Student: The site includes the catalytic serine of a trypsin from Mycobacteriaceae, and the binder is a 90-residue minibinder.

Target sequence: MSVASRLRGALGGAVLTAVALAPPALADGPLVFPGMEIIQGTQSCTLGFVDPDARIGLTAGHCAMDTDGPVYDSAGEVIGVLVIAGSNLRDGDRIDGTKYVIDYEAIKFRSDVAINDILPNGIRLERGGGIQPHTGLPVCRNGVTTGEACGTVTNVNNGWFEIDGLPADHGDSGSAVYSITSPGHGAIVGIARGTTRSVETGVVQTTAVSWSTILNQLREDLERTPDAPPPPGDSPDTAALPAPQEA

Starting binder: MSEEELERILKVGFKGAYNEDFEFSENSDPDEWKKRREKIRKKMRKGFRKALKDLGIDFKDLDKEREKRKKKDKDKDKSGKNKAKDVELN

Predicted structure:
Amino acid sequence: MSVASRLRGALGGAVLTAVALAPPALADGPLVFPGMEIIQGTQSCTLGFVDPDARIGLTAGHCAMDTDGPVYDSAGEVIGVLVIAGSNLRDGDRIDGTKYVIDYEAIKFRSDVAINDILPNGIRLERGGGIQPHTGLPVCRNGVTTGEACGTVTNVNNGWFEIDGLPADHGDSGSAVYSITSPGHGAIVGIARGTTRSVETGVVQTTAVSWSTILNQLREDLERTPDAPPPPGDSPDTAALPAPQEA
Amino acid sequence: MSEEELERILKVGFKGAYNEDFEFSENSDPDEWKKRREKIRKKMRKGFRKALKDLGIDFKDLDKEREKRKKKDKDKDKSGKNKAKDVELN
């Protein structure tokens, strides 16, 4: 008895499994999209932004702190590789709005990964033309832990901004903070990186690094990517992580 | 340089690495991952620098402008920015 013939030969039940894995019109590999969970080492984060043409994604830089390079989806499949990251905050740091803050990672996706730029809530996250944050700007975020939530920008700081009314928890780092620009469409404003607690009032706010700050830092880090290790202590701020292999 | 121009130039740099032949293996050791990342970064930097040259933009001038902006933004953000906050990563 065995079947061995087992399951695969005998039963159409296995057919349903194949249909779930790969619609015929899609690439053979995994699917990636903004709002999905990504795993690097022991860190679980949210993939915030994708560009299907360039085959890149963006998330928070501290999400790469303990990885050798591979980026996984929640099913354990490799979807890409860490290319570059920068992070200049640690848990428990005490800062104010004058601190320049960066927390970003760029991922290059596998050639056979299917890439979708639509958030789980059906909103297309446009691949260009981010919006500068300003006080009063309504924003939303779709994070793997707290889901879709919306709030209002309350402060714009040195490369980062603070949002009232938007919950955050572990795993939400890396999610896109976006504004609705038209029905079904959003434009990125920043990448969520965590929270702050006011020392004076105890108020907790979600914080994000602005899109323009990420682009400028990424440009600088790419231009300064060395063929050899960079000298220690050259820049005390954001670009201090040469070839940020491990956060 | 405008943010739109910067985005366009970065996209050219990213696409420069698109043809990079590399293999993904879940069992690759850390040195293979490191070499893969360095190879991808080199290709991206090369495409980005070529796009800058085609536009007539000097790499070192961009670095000077960035450092100026960081200093200027810090100085401009004096009022109301003195409220200390404790950071948590998520």
């Amino acid at each position: 008895m065995s079947v061995a013939s087992r399951l695969r030969g005998a039963l159409g039940g296995a057919v349903l499994t194949a249909v779930a894995l790969a619609p015929p019109a899609l690439a053979d590999g995994p699917l990636v999209f903004p709002g999905m969970e990504i795993i690097q080492g022991t860190q679980s984060c949210t993939l915030g932004f994708v560009d299907p043409d360039a085959r890149i994604g963006l998330t928070a830089g501290h999400c790469a702190m303990d990885t050798d390079g591979p980026v996984y989806d929640s099913a354990g499949e490799v979807i890409g590789v860490l290319v570059i990251a920068g992070s200049n905050l640690r848990d428990g740091d005490r800062i104010d709005g004058t601190k320049y803050v960066i927390d970003y990672e760029a991922i290059k996706f596998r050639s056979d990964v299917a890439i979708n730029d639509i958030l789980p809530n059906g909103i297309r996250l446009e691949r260009g033309g981010g919006i500068q944050p300003h006080t009063g700007l309504p924003v939303c975020r779709n994070g793997v832990t707290t889901g879709e939530a919306c709030g209002t920008v309350t402060n714009v700081n040195n490369g980062w901004f603070e949002i009232d009314g938007l919950p955050a928890d572990h795993g939400d780092s890396g999610s896109a903070v976006y504004s609705i620009t038209s029905p079904g469409h959003g434009a990125i404003v920043g990448i969520a990186r965590g929270t702050t607690r006011s020392v004076e009032t105890g108020v907790v706010q979600t914080t994000a690094v602005s899109w323009s700050t990420i682009l400028n830092q990424l440009r600088e880090d790419l231009e300064r990517t060395p063929d050899a290790p960079p000298p220690p202590g050259d820049s005390p701020d954001t670009a201090a992580l040469p070839a940020p292999q491990e956060a | 340089m405008s943010e739109e121009e910067l985005e366009r130039i970065l996209k050219v740099g990213f696409k420069g690495a698109y043809n990079e032949d590399f293999e993904f293996s879940e069992n690759s050791d850390p040195d293979e991952w490191k070499k893969r990342r360095e190879k991808i970064r080199k290709k991206m930097r090369k495409g980005f620098r070529k796009a800058l040259k085609d536009l007539g933009i000097d790499f070192k001038d961009l670095d000077k402008e960035r450092e100026k902006r960081k200093k200027k933004d810090k100085d401009k953000d004096k009022s109301g920015k003195n409220k200390a906050k404790d950071v948590e990563l998520n």

How is each mutation in the binder judged?

Tutor: Each step is compared with the incumbent, the best design so far. Structures and binding changes alike come from a model's predictions, not from measurements.

Student: What happens with F14Y/L62Y/R66K?

Tutor: Computed binding goes down. In helix 1, F14 rests against target A54, I56 and L218, and tyrosine loses I56. In helix 3, Y62 adds a hydrogen bond to target R219, but K66 gives up the salt bridge to target E220. Either loss could contribute.

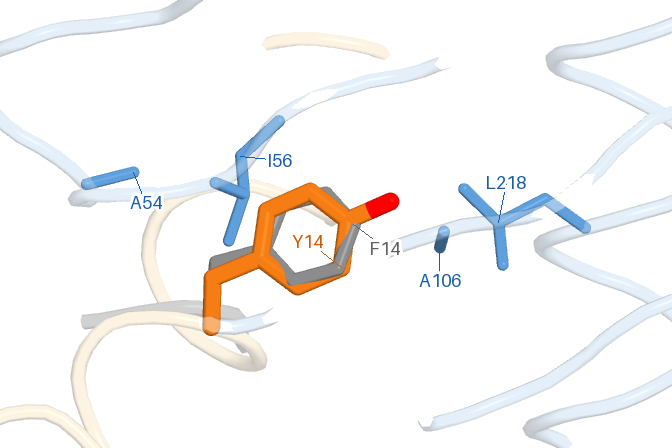
F14Y beside target A54, I56 and L218, with the old side chain gray, the new one orange and target residues blue. The close-ups each come from a single predicted structure, whose polar contacts are dashed; only those that persist from model to model count as bonds in the text.

Student: And F14W/D73L/K74R?

Tutor: Computed binding is essentially unchanged, so the incumbent stays. W14 keeps the phenylalanine's partners, suggesting that this nonpolar patch has room for a larger ring. In helix 3, L73 reaches target Y100 while R74 has no stable partner, and the combination brings no net gain.

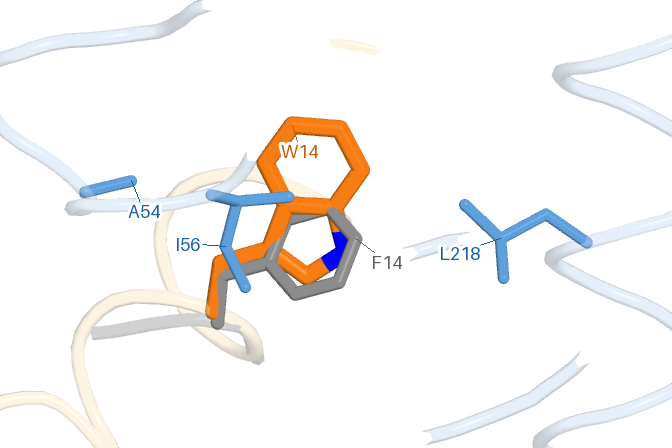
F14W with target A54, I56 and L218.

Student: What does F48R/F59W do?

Tutor: It sends computed binding down. F48, in helix 2, lies against target R219 and E223. Arginine forms a salt bridge with E223 but also brings positive charge near R219, which may offset the benefit. In helix 3, W59 only grazes target E223, where phenylalanine makes firm contact.

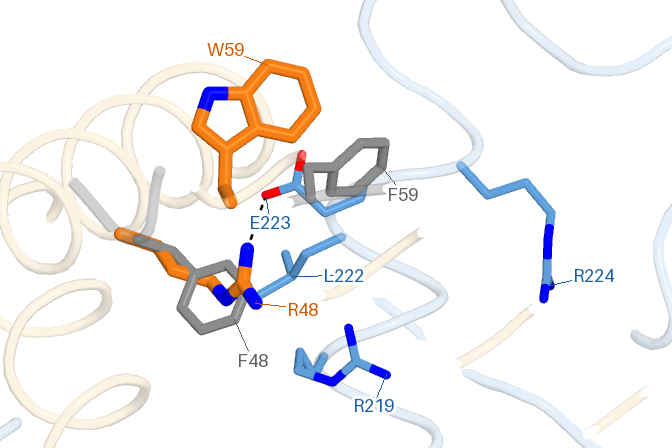
F48R/F59W near target R219, L222, E223 and R224.

Student: How about R37L/E38T/D73N?

Tutor: Computed binding drops. R37, in helix 2, hydrogen-bonds to the backbone of target D68 and leans on target L82. The shorter leucine cannot make that bond and hardly reaches the surface, a plausible cost. Binder position 38 has no lasting contact either way, while N73 settles against target N158.

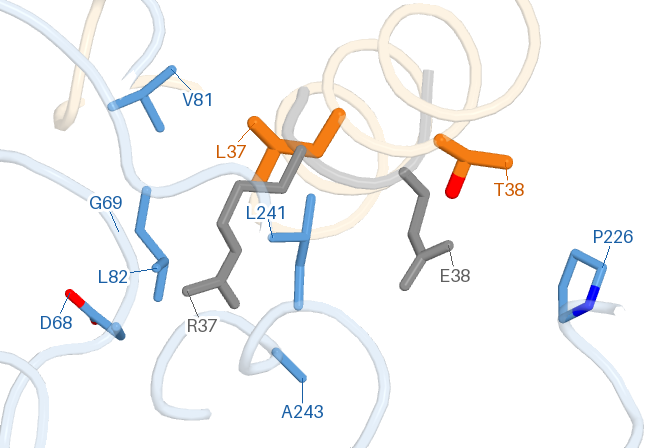
R37L/E38T with target D68, V81 and L82.

Student: What comes of L10F/K15S/A84S?

Tutor: Computed binding stays about level. In helix 1, position 10 trades target L215 and R219 for a patch including F49, R127 and W211, while S15 loses the lysine's contact with target D53. In the binder's strand, S84 keeps the backbone hydrogen bond to target V199, which needs no particular side chain.

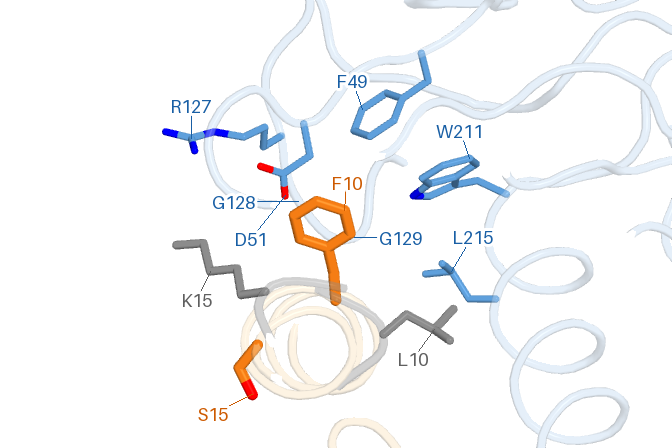
L10F/K15S near target F49, R127 and W211, with the old binder overlaid on the new pose.

Student: And the step with F48Y/K70M?

Tutor: There is little change in computed binding. Y48 keeps the ring's contacts, adds target L222 and hydrogen-bonds to target E223. In helix 3, M70 still touches target Y100 but loses the salt bridge to target D237. The gains and the loss may cancel.

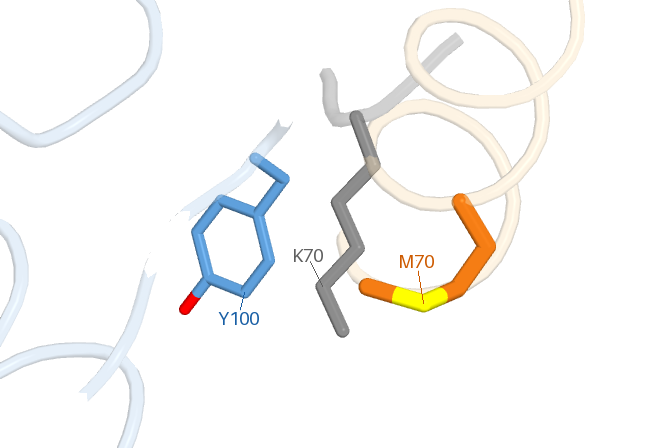
K70M beside target Y100, with the old binder overlaid on the new pose.

Student: How does L6N/R69N/E88W fare?

Tutor: Computed binding goes down, and the binder shifts position. L6, in helix 1, sits against target L215, N216 and R219, whereas polar asparagine finds no stable partner, so a hydrophobic anchor may be lost. N69 gains target Y100 and N158. In the strand, W88 meets target D91, but its backbone no longer bonds to target R193.

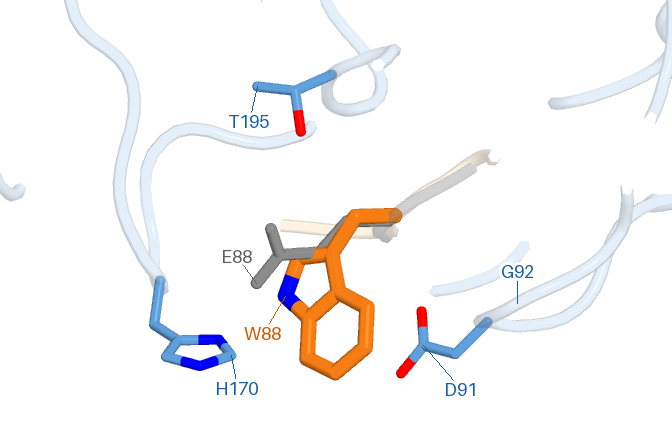
E88W with target D91, G92, H170 and T195.

Student: What about F14R/R45H?

Tutor: Computed binding falls steeply. The model cannot place this binder reliably, so its new contacts are unknown. Arginine replaces a ring that occupies a nonpolar patch, where charge is probably costly. However, the mutation in helix 2 also removes an arginine lying along target L222 and E223.

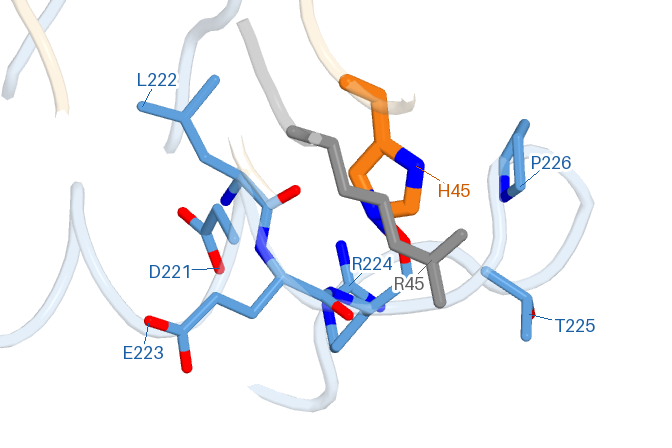
R45H with target L222, E223 and T225.

Student: Where does L6K/E26W/R41M lead?

Tutor: To lower computed binding and a shifted pose. Like asparagine, lysine loses the contacts of binder L6. In helix 2, M41 only brushes target V83, whereas arginine covers target V83, I84 and T225. The loop mutation E26W removes a possible repulsion with target E77 but supplies no stable contact.

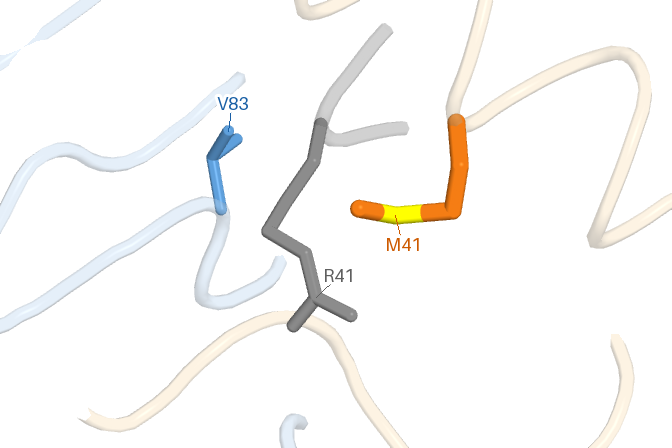
R41M beside target V83, with the old binder overlaid on the new pose.

Student: What happens with A17L/K34E?

Tutor: Computed binding goes up sharply, and this design becomes the incumbent. A17, in helix 1, scarcely reaches target K108. Leucine extends onto target A54 and I56, the nonpolar patch that binder F14 also uses. Position 34, in helix 2, has no stable contact before or after. Fuller coverage of the patch is therefore the likelier explanation, though neither mutation is tested alone.

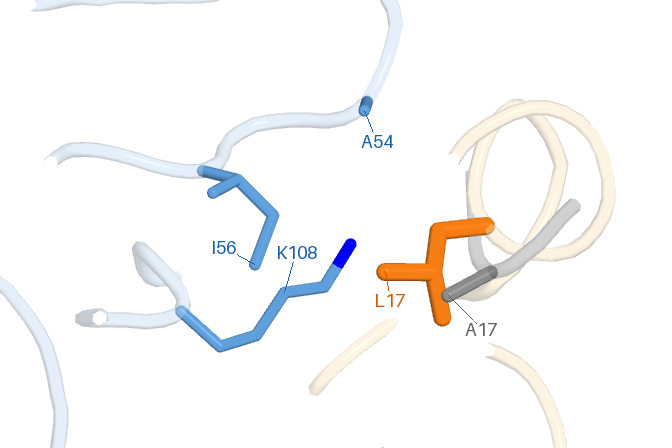
A17L with target A54, I56 and K108, with the old binder overlaid on the new pose.

Student: And K11W/E26M on that incumbent?

Tutor: Computed binding goes down. K11, in helix 1, only skims target R127 in the incumbent, while tryptophan spreads across target F49, L58, W211 and their neighbours. M26 has no lasting partner. The added packing does not explain the drop, but binder E3 and L6 lose contacts around target G129 to Q132, so the bulky ring may displace the start of the helix.

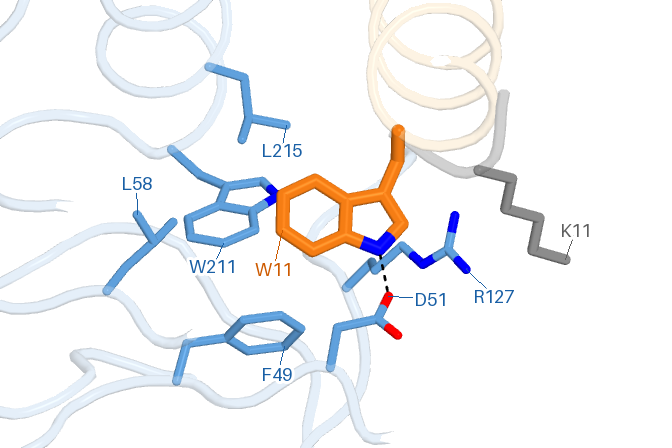
K11W among target F49, D51, L58, R127, W211 and L215.

Student: What does E38K/R69Y/K85Y do?

Tutor: It takes computed binding up, and all three mutations are carried forward. In the strand, Y85 keeps the backbone bond to target I95, exchanges a salt bridge with target E162 for a hydrogen bond, and adds packing against target I95, D96 and W160. In helix 3, Y69 stays on target Y100, giving up a salt bridge to target E220 and bonding to the backbone of target G159. E38K removes a negative charge near target D227. Any of these could help.

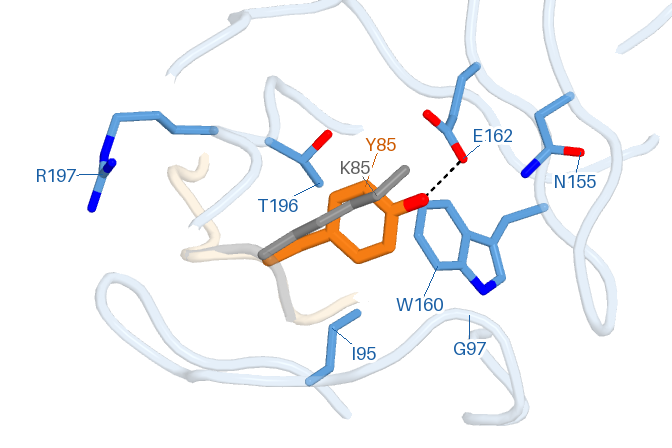
K85Y with target I95, W160, E162 and T196.

Student: How about L6K/Y18K?

Tutor: Computed binding goes far down from the new incumbent. K6 touches target Q132 and S212 but loses the leucine's hold on target G129 and L215. Farther along helix 1, K18 abandons the tyrosine's contacts with target D53 and A54. Charged side chains seem to be poor substitutes for this packing, though their effects cannot be separated.

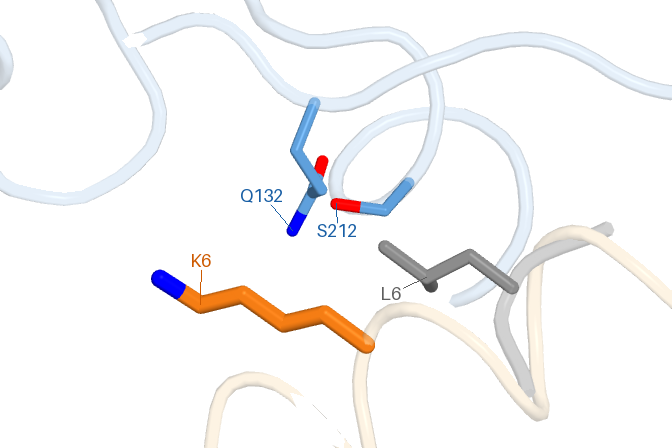
L6K near target Q132 and S212, with the old binder overlaid on the new pose.

Student: And L17N/F22L/Y69F?

Tutor: There is a large fall in computed binding, and the pose moves. N17 loses target A54 and I56, consistent with that patch preferring a nonpolar partner. In the following loop, L22 loses the phenylalanine's contacts with target K108 and S111. F69 lacks the hydroxyl for bonding to target G159 and moves from target Y100 to N158. The shift makes the loss hard to assign.

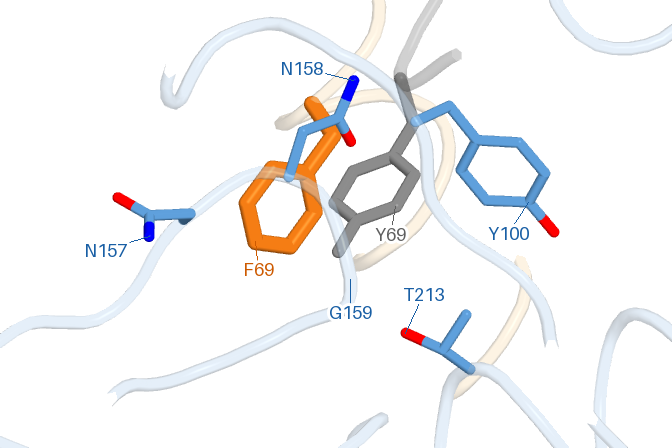
Y69F with target Y100, N158 and G159.

Student: What comes of R45D/R49I/R66K?

Tutor: Computed binding drops a long way. In helix 2, R45 hydrogen-bonds to target L222 and T225, while R49 pairs with target E223 and bonds to the backbone of target P229 and P230. D45 retains only packing against L222, and I49 has no stable contact. K66 keeps the salt bridge to target E220 this time but loses target Y100 and N216. Arginine's reach and hydrogen-bond donors probably suit this acidic stretch.

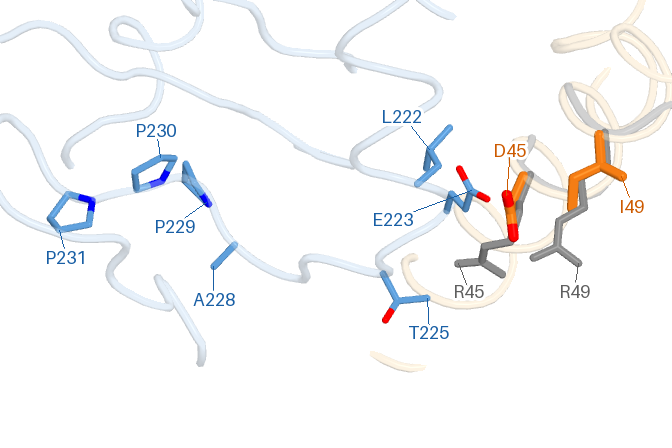
R45D/R49I near target L222, E223, T225, P229 and P230.

Student: Which design is best overall?

Tutor: The one carrying A17L/K34E/E38K/R69Y/K85Y, with computed binding far above that of the starting design.

Final binder: MSEEELERILKVGFKGLYNEDFEFSENSDPDEWEKRRKKIRKKMRKGFRKALKDLGIDFKDLDKEREKYKKKDKDKDKSGKNKAYDVELN

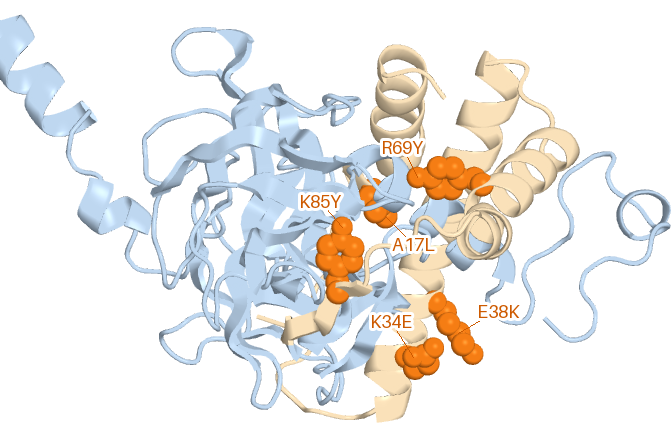
The whole final complex, with the target pale blue, the binder pale orange and side chains that differ from the start as orange spheres.

Student: So what does this target want from a binder?

Tutor: The predictions favor a nonpolar face on helix 1: leucine at 6 against target L215, and phenylalanine at 14 with leucine at 17 over target A54 and I56. Tryptophan appears tolerated at 14. On helix 2, they favor arginines at 37, 41, 45 and 49, which can reach backbone oxygens and acidic side chains, and an uncharged ring at 48 beside target R219.

On helix 3, they favor R66 near target E220 and tyrosine at 69 against target Y100. The binder's strand pairs with the target through its backbone, with tyrosine at 85 adding contact with target W160.

They argue against polar or charged replacements at binder positions 6, 14 and 17, and against shortening the contacting arginines. Extra bulk, as with tryptophan at 11, can add local contacts while computed binding still goes down. Since every step combines mutations, each single-position preference remains an inference.